# Side-chain recognition between a nanobody and an ArsR family regulator

The target is an ArsR family transcriptional regulator, modelled with this sequence: MIAIQPRSAKHLVLSRLSDEPQTTASVLSRVQAQQVAALQAVPMSEDLLLRHLRVLMAAGYADSPEDDHWRLTDVGEIALEGLGIWRARRAGAVDVRLSLAGAP

The starting binder is a nanobody (VHH): DVQLVESGGGLVQAGGSLGLSCAASGTSISIADMGWYRQAPGKQREMVATSFSGGSSVYADSAKGRFTISRDNAKNTVYLQMNSLKPEDTAVYYCNYLYDDRYYGSEDYWGQGTQVTVSS

Predicted complex (target, then binder):
Amino acid sequence: MIAIQPRSAKHLVLSRLSDEPQTTASVLSRVQAQQVAALQAVPMSEDLLLRHLRVLMAAGYADSPEDDHWRLTDVGEIALEGLGIWRARRAGAVDVRLSLAGAP
Amino acid sequence: DVQLVESGGGLVQAGGSLGLSCAASGTSISIADMGWYRQAPGKQREMVATSFSGGSSVYADSAKGRFTISRDNAKNTVYLQMNSLKPEDTAVYYCNYLYDDRYYGSEDYWGQGTQVTVSS
């Protein structure tokens, strides 16, 4: 499993996907909105977004159920949360997200 | 001044093999995601393989099982070994350097490309 760092632009892209397919334009709008909210100076271009999406798809974190649509996979959700090893521990009635508060 | 210089392209028969190199200068590849992309005439540039700075690699479906990306951080060089080549692999192959940071923007550099031609 490839670790996606929270600081990376790939993490930002991944964080804007959902289990409902979205067009490239919709994903771009959501990424750029988060960049504005975070006071980031340079809005992501569509070209760079598509390059990130294709890398994420090759990693198994996103898929494209129809042309020009992008969707988060179960593996991608785990990568986004940084919880690949921690997912099994959710079944133990512990909030794994709180347990990971000090994790990188 | 960052430069990426691809080499190793050429004409090869279908079923053959070819190794590409991309030598970087002016920056260290150790912090970057390094990629190989290709563009055939009349088609959009597509990702072939990516080597993440952390050491893992991913491949496009068209490349899986046939192509291998590798890097040598000490030589500041990334490689693409291409085996079992097909005529549809004919393209200009580009090396890409991407420093991928959501807060400070991205550093995104491309090489000039090297032609790979696979004859039937």

The site combines the target's N-terminal stretch, including Ile2, Arg7 and Lys10, with a helix bearing Leu48, Arg51, His52, Val55, Ala58 and Ala59. At the start, the nanobody's CDR2 loop covers the nonpolar patch around Ile2 and Val55, while acidic residues in CDR1 and CDR3 pair with the basic side chains. Numbering is sequential along each chain and follows no antibody scheme.

All structures and binding effects here are computed predictions, and experiments might show something different. Each mutant is made from, and compared with, the best design so far, called the incumbent.

## 1. p.Asn96Thr

The CDR3 substitution p.Asn96Thr is predicted to be very harmful. Asn96 hydrogen-bonds to target Arg51 in the incumbent, whereas the mutant has no reliable bound structure. Threonine is also polar, but its shorter, branched side chain may be unable to reach the arginine.

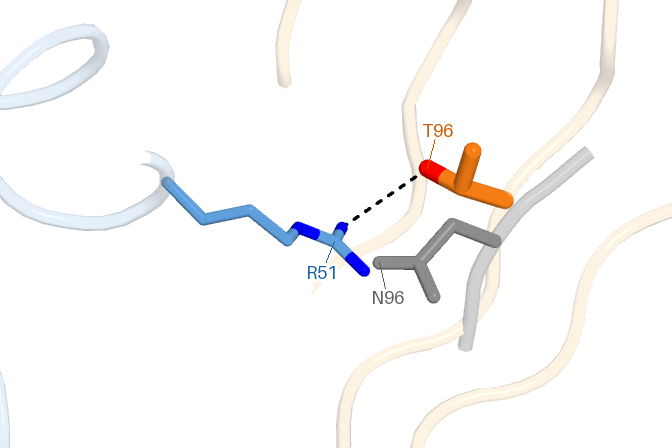
Close-up of p.Asn96Thr, with the old side chain in gray, the new one in orange and target Arg51 in blue. Only one of the repeated predictions is pictured each time, with dashes for its possible hydrogen bonds; a bond that most other predictions lack is treated as absent in the text.

## 2. p.Arg102Asn

Predicted affinity falls with p.Arg102Asn in CDR3. Arg102 lies against target Arg7, Ser8 and Leu12, and forms hydrogen bonds with His11, Gln40 and the backbone of Pro6 and Arg7. Asparagine retains only the main-chain bond with Arg7, presumably because it is too short to span the same surface.

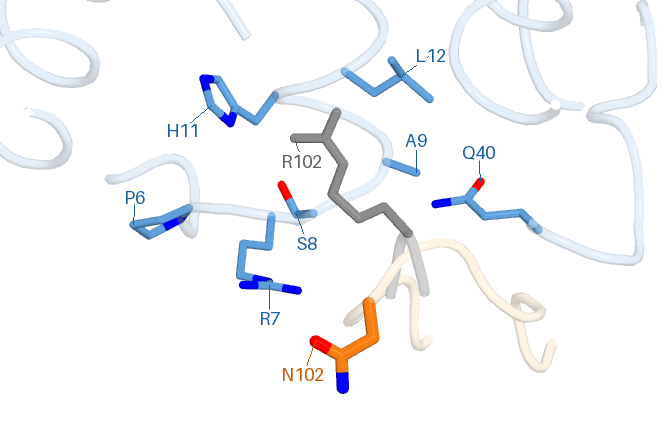
The p.Arg102Asn site, with target Pro6, Arg7, Ser8, His11, Leu12 and Gln40.

## 3. p.Asp33Asn/p.Arg102Gly

Together, p.Asp33Asn/p.Arg102Gly are expected to hurt badly. The first neutralizes the CDR1 residue that forms a salt bridge with target Lys10, and the second strips away the arginine side chain in CDR3. The mutant cannot be placed with confidence, and the damage cannot be apportioned between the substitutions.

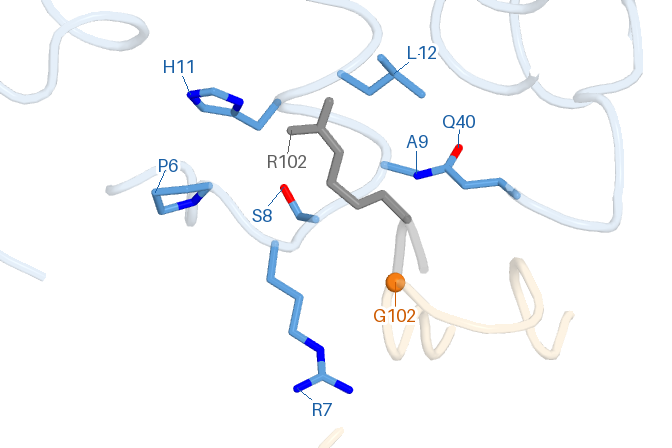
The p.Arg102Gly substitution laid onto the earlier design's pose, near target Pro6, Arg7, His11, Leu12 and Gln40.

## 4. p.Asp100Asn

With p.Asp100Asn, predicted affinity falls steeply. In CDR3, Asp100 rests against target Ser8 and Ala9, hydrogen-bonds to the backbone of Ala9 and Lys10, and forms a salt bridge with Lys10. Asparagine has nearly the same shape yet yields no dependable complex, suggesting that the starting arrangement relies on the carboxylate.

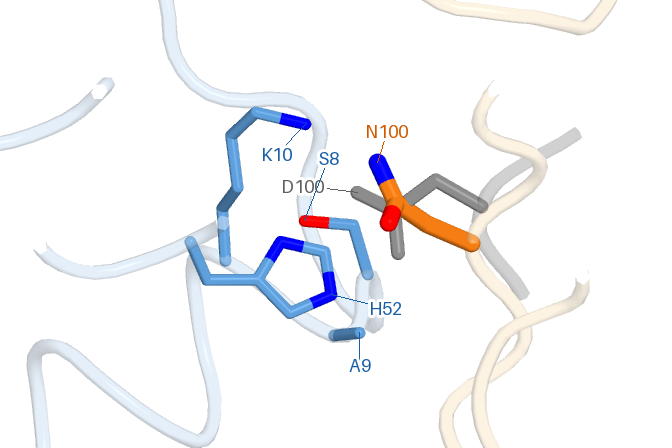
The p.Asp100Asn site beside target Ser8, Ala9, Lys10 and His52.

## 5. p.Asp100Val

A nonpolar replacement, p.Asp100Val, is predicted to be severely harmful. Valine's side chain can neither accept hydrogen bonds from the target backbone nor pair with Lys10, and no trustworthy pose emerges. This fits the same need for a carboxylate.

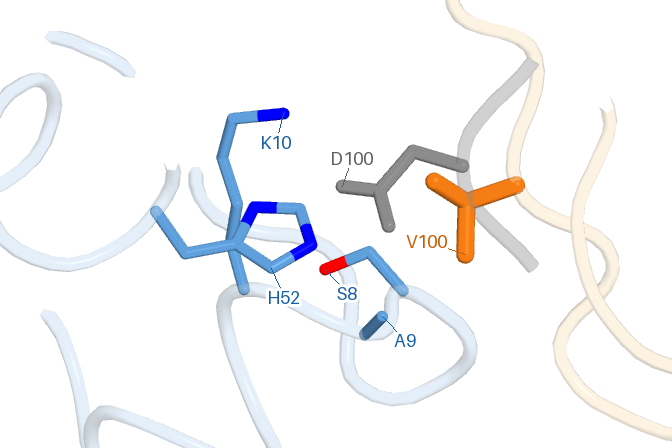
The p.Asp100Val mutant laid onto the earlier design's pose, with target Ser8, Ala9, Lys10 and His52.

## 6. p.Tyr103Asp

In CDR3, p.Tyr103Asp is expected to hurt greatly. Tyr103 leans on target Arg7, while the mutant's placement is uncertain. An aspartate might seem a good partner for arginine, but it removes the ring and adds charge near the binder's own Asp100 and Asp101, which could unsettle the loop. The starting design remains the incumbent.

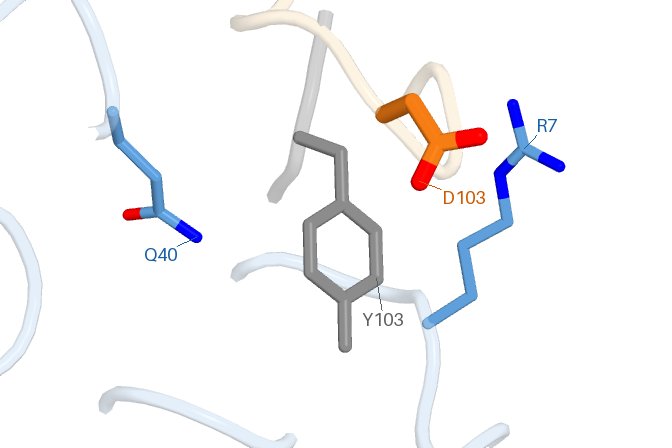
The p.Tyr103Asp mutant laid onto the earlier design's pose, with target Arg7 and Gln40.

## 7. p.Gly54Ser/p.Arg102Ser

Predicted affinity rises with p.Gly54Ser/p.Arg102Ser, and this mutant becomes the incumbent. In CDR2, Gly54 has no stable contact, whereas Ser54 hydrogen-bonds to the backbone of target Ala3. Ser102 gives up most of the arginine's network, bonding instead to the target's Arg7 backbone and to Trp86, against which it also packs.

The nanobody shifts as well. Its Thr50 meets target Val55, and Phe52 moves from Ile2 to Ala3 and Ile4, while Ser56 leaves Ile2 and Tyr103 leaves Arg7. A better-seated CDR2 is a plausible explanation, but neither substitution is tested alone.

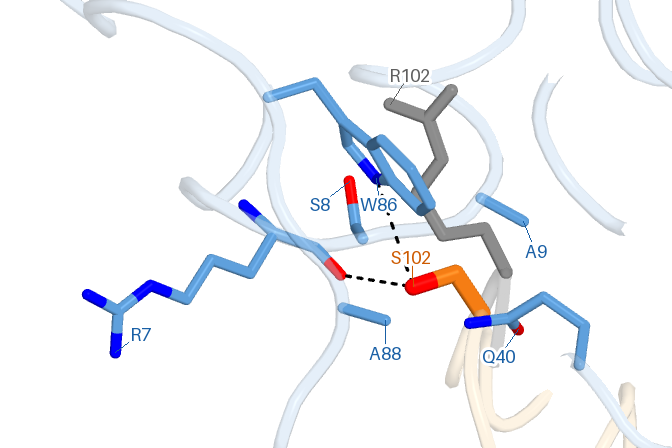
The p.Arg102Ser site with the old binder laid onto the new pose, near target Arg7, Ser8, Gln40 and Trp86.

## 8. p.Phe52Ser

The CDR2 substitution p.Phe52Ser is predicted to be highly harmful. Phe52 nestles among target Ala3, Ile4, Lys10 and Val55, and with serine no convincing complex forms. A small polar side chain probably leaves this largely nonpolar space unfilled.

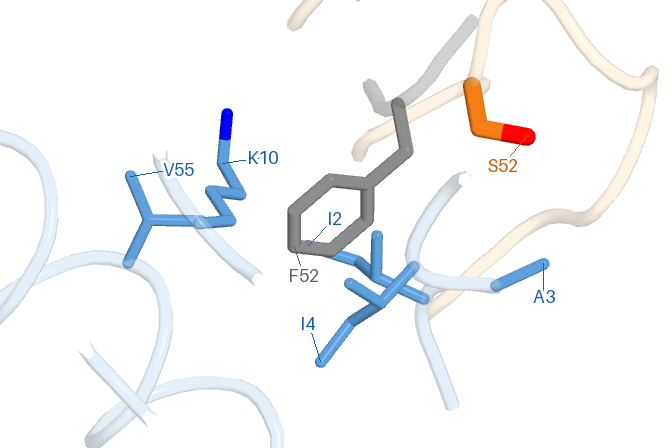
The p.Phe52Ser site among target Ile2, Ala3, Ile4, Lys10 and Val55.

## 9. p.Phe52Leu

At the same position, p.Phe52Leu is expected to help, and it is carried forward. Of the ring's partners, leucine keeps only target Lys10, but binder Ser54 now packs against Ala3 and Gln5, and Ser56 returns to Ile2. A smaller side chain that is still hydrophobic may let the rest of CDR2 settle closer.

Binder Asp100 meanwhile loses its packing with Ser8, its main-chain bond with Ala9 and its salt bridge with Lys10, so these appear dispensable in this arrangement.

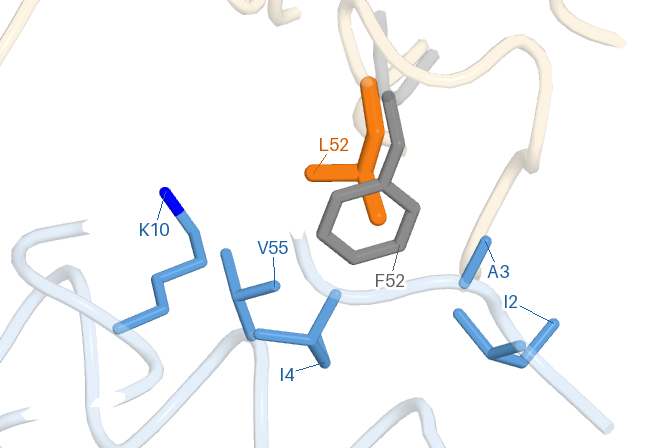
The p.Phe52Leu site among target Ile2, Ala3, Ile4, Lys10 and Val55.

## 10. p.Leu98Tyr

Predicted affinity falls when p.Leu98Tyr is made in CDR3. Tyrosine preserves leucine's contact with target Leu48 and adds packing and a hydrogen bond with His52. However, binder Asp100 loses its own packing and hydrogen bond with His52, turning toward Ser8 and the backbone of Ala9 and Lys10. The larger ring seems to win its contacts at a neighbour's expense.

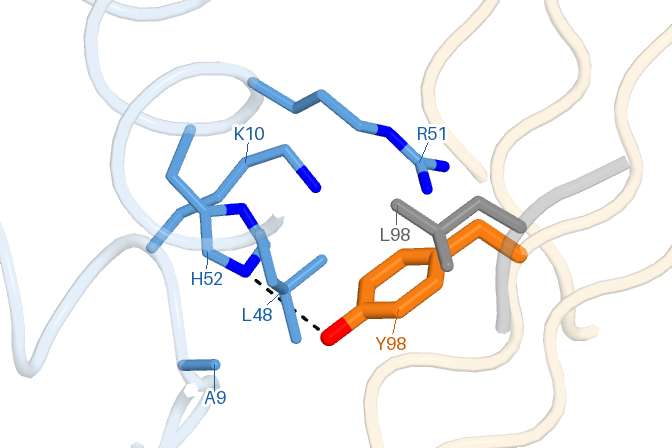
Close-up of p.Leu98Tyr with target Ala9, Lys10, Leu48, Arg51 and His52.

## 11. p.Val58Met

In CDR2, p.Val58Met is expected to hurt severely. Valine fits against target Ile2, Ala58 and Ala59, whereas methionine touches Ile2, Val55 and Ala58 in a shifted pose. Binder Leu52 trades Lys10 for Val55, and Ser54 loses its hold on Ala3, although Asp100 recovers its salt bridge with Lys10. The longer side chain may lever CDR2 out of place.

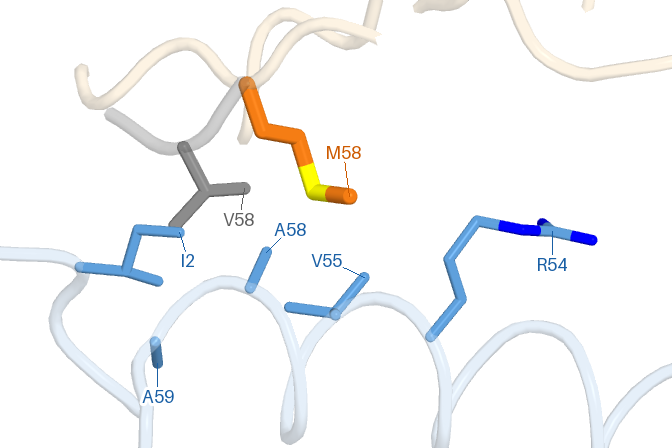
The p.Val58Met site beside target Ile2, Arg54, Val55, Ala58 and Ala59.

## 12. p.Leu52Ser/p.Ser57Lys

The CDR2 pair p.Leu52Ser/p.Ser57Lys is predicted to be very harmful. In the incumbent, Leu52 rests on target Lys10 and Ser57 only grazes Ile2; the mutant has no well-defined binding mode. The result echoes the earlier serine at position 52, though a new lysine near a basic site may also contribute.

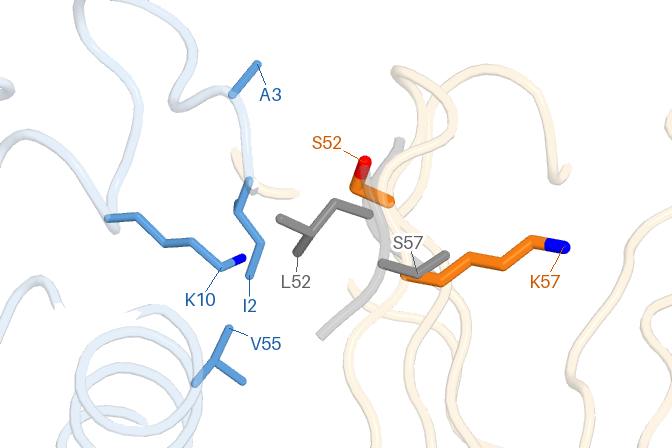
Close-up of p.Leu52Ser/p.Ser57Lys with target Ile2, Ala3, Lys10 and Val55.

## 13. p.Tyr103Lys

The substitution p.Tyr103Lys is predicted to be harmless but brings no clear gain, so the incumbent stays. Tyr103 now merely brushes target Gln40, Arg89 and Ala91, and lysine touches Gln40 and Ala41 just as lightly. Framework Trp110 gains contact with target Arg51. The contrast with aspartate at position 103 could reflect either the charge or the changed pose.

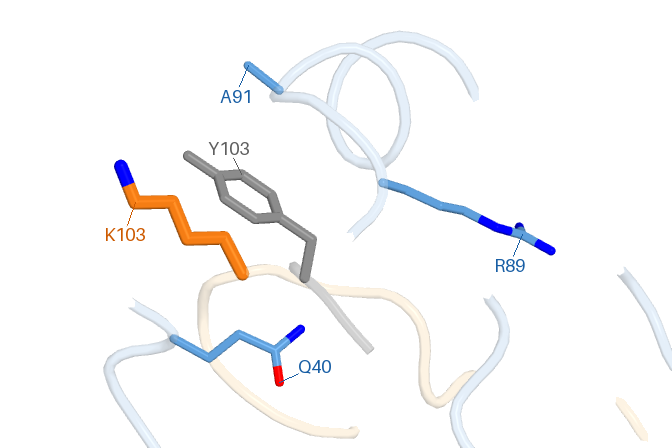
The p.Tyr103Lys site near target Gln40, Arg89 and Ala91.

## 14. p.Asp33Tyr/p.Leu98Trp

With p.Asp33Tyr/p.Leu98Trp, predicted affinity falls sharply. Bulky aromatics replace both the salt-bridge partner of target Lys10 and the leucine against Leu48, leaving no reliable pose. Lost charge, crowding or both could be responsible.

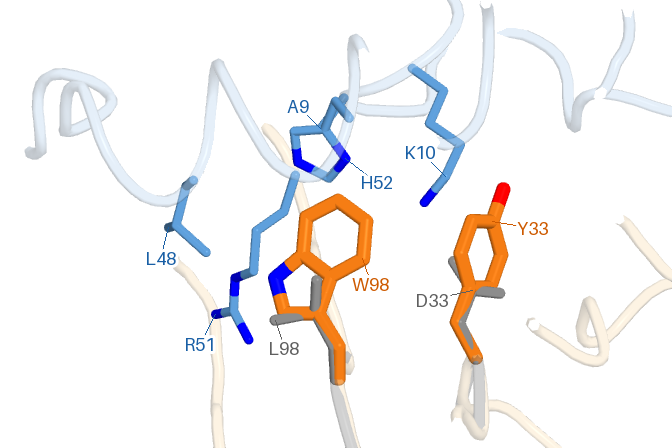
The p.Asp33Tyr/p.Leu98Trp mutant laid onto the earlier design's pose, with target Lys10, Leu48, Arg51 and His52.

## 15. p.Ser102Asn

In CDR3, p.Ser102Asn is predicted to be helpful, and the mutant becomes the incumbent. By this stage Ser102 hydrogen-bonds through its backbone to target Gln40, while Asn102 has no persistent partner, so the contacts do not explain the gain. Asparagine fares worse than arginine in mutant 2, but here it is compared with serine, in a binder with an altered CDR2 and pose.

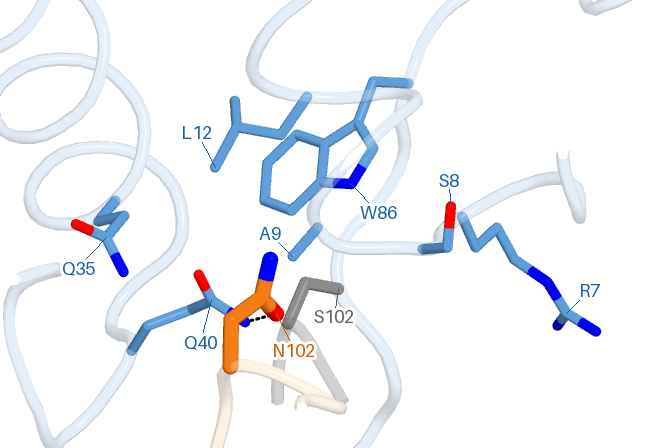
The p.Ser102Asn site with target Arg7, Ser8, Leu12, Gln35, Gln40 and Trp86.

## 16. p.Leu98Tyr

Made in the new incumbent, p.Leu98Tyr is again expected to hurt. Tyrosine reaches target His52 in addition to Leu48, and the nanobody moves. Its Leu52 and Ser56 gain contact with Ala3, and Asp100 with Ser8, but Thr50 parts from Val55, Ser54 from Gln5 and Ser56 from Ile2. Extra bulk in CDR3 apparently disturbs the fit as far away as CDR2.

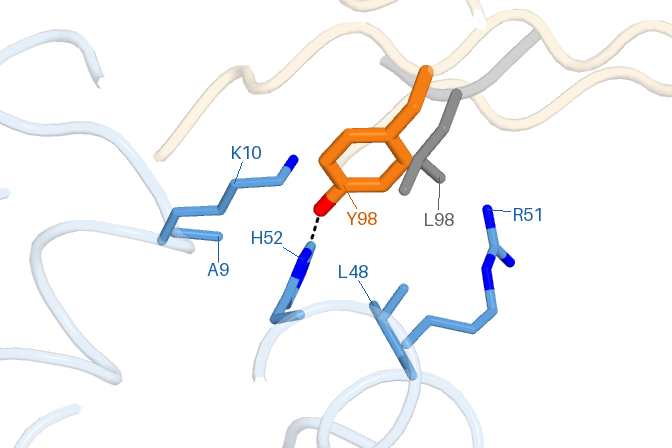
The p.Leu98Tyr site among target Ala9, Lys10, Leu48, Arg51 and His52.

## 17. p.Tyr104Glu

Predicted affinity is essentially unchanged by p.Tyr104Glu, which is not retained. This CDR3 tyrosine only skims target Val42 and Ala91, and glutamate keeps a faint contact with Val42. Such a peripheral position probably explains the tolerance of very different chemistry.

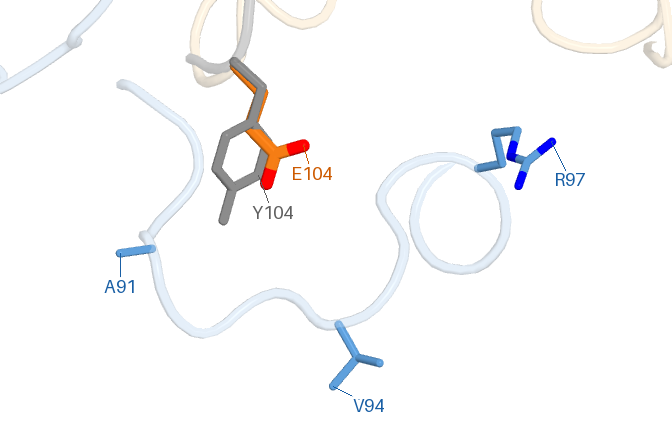
The p.Tyr104Glu site near target Ala91, Val94 and Arg97.

## The resulting design

The best design overall is mutant 15, which differs from the start by p.Phe52Leu/p.Gly54Ser/p.Arg102Asn. Its predicted binding is far better than that of the starting nanobody, and its interface is modelled with confidence.

Final sequence: DVQLVESGGGLVQAGGSLGLSCAASGTSISIADMGWYRQAPGKQREMVATSLSSGSSVYADSAKGRFTISRDNAKNTVYLQMNSLKPEDTAVYYCNYLYDDNYYGSEDYWGQGTQVTVSS

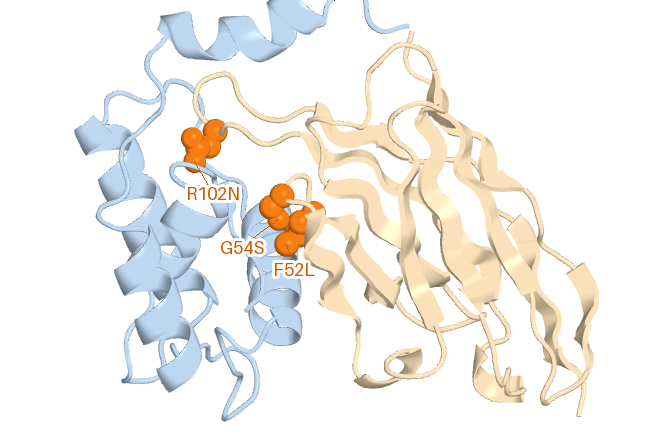
The whole final complex, with the target in pale blue, the binder in pale orange and the side chains that differ from the start as orange spheres.

## What this target wants from a binder

The predictions favor a compact CDR2 against the target's N-terminus and the nonpolar face of its helix. Binder position 52 appears to need a hydrophobic side chain, with leucine preferred to phenylalanine. Valine suits position 58, against target Ile2, Ala58 and Ala59. Small hydroxyl-bearing residues complete the modelled fit, with Thr50 on Val55 and with Ser54 and Ser56 bonded to the Ala3 backbone.

Elsewhere they favor keeping well-matched polar partners: binder Asp33 for target Lys10, Asn96 for Arg51, and Asp100, which ends up against Ala9 and His52. Leucine at binder position 98 covers Leu48. The evidence for Asp33 comes only from double mutants, and Asp100 is varied only in the starting design. Binder Glu107 and Asp108 form salt bridges with target Arg97 and Arg51, respectively, but are never varied. The preference at position 102 may depend on context, and in the later designs position 103 tolerates lysine and position 104 glutamate.

The predictions argue against serine at position 52, methionine at 58, threonine at 96 and aromatic bulk at 98, and, at least in the starting pose, against a neutral residue at 100 or aspartate at 103. At this site, a larger side chain that reaches a new partner can still lower predicted affinity, apparently by displacing neighbours that already fit.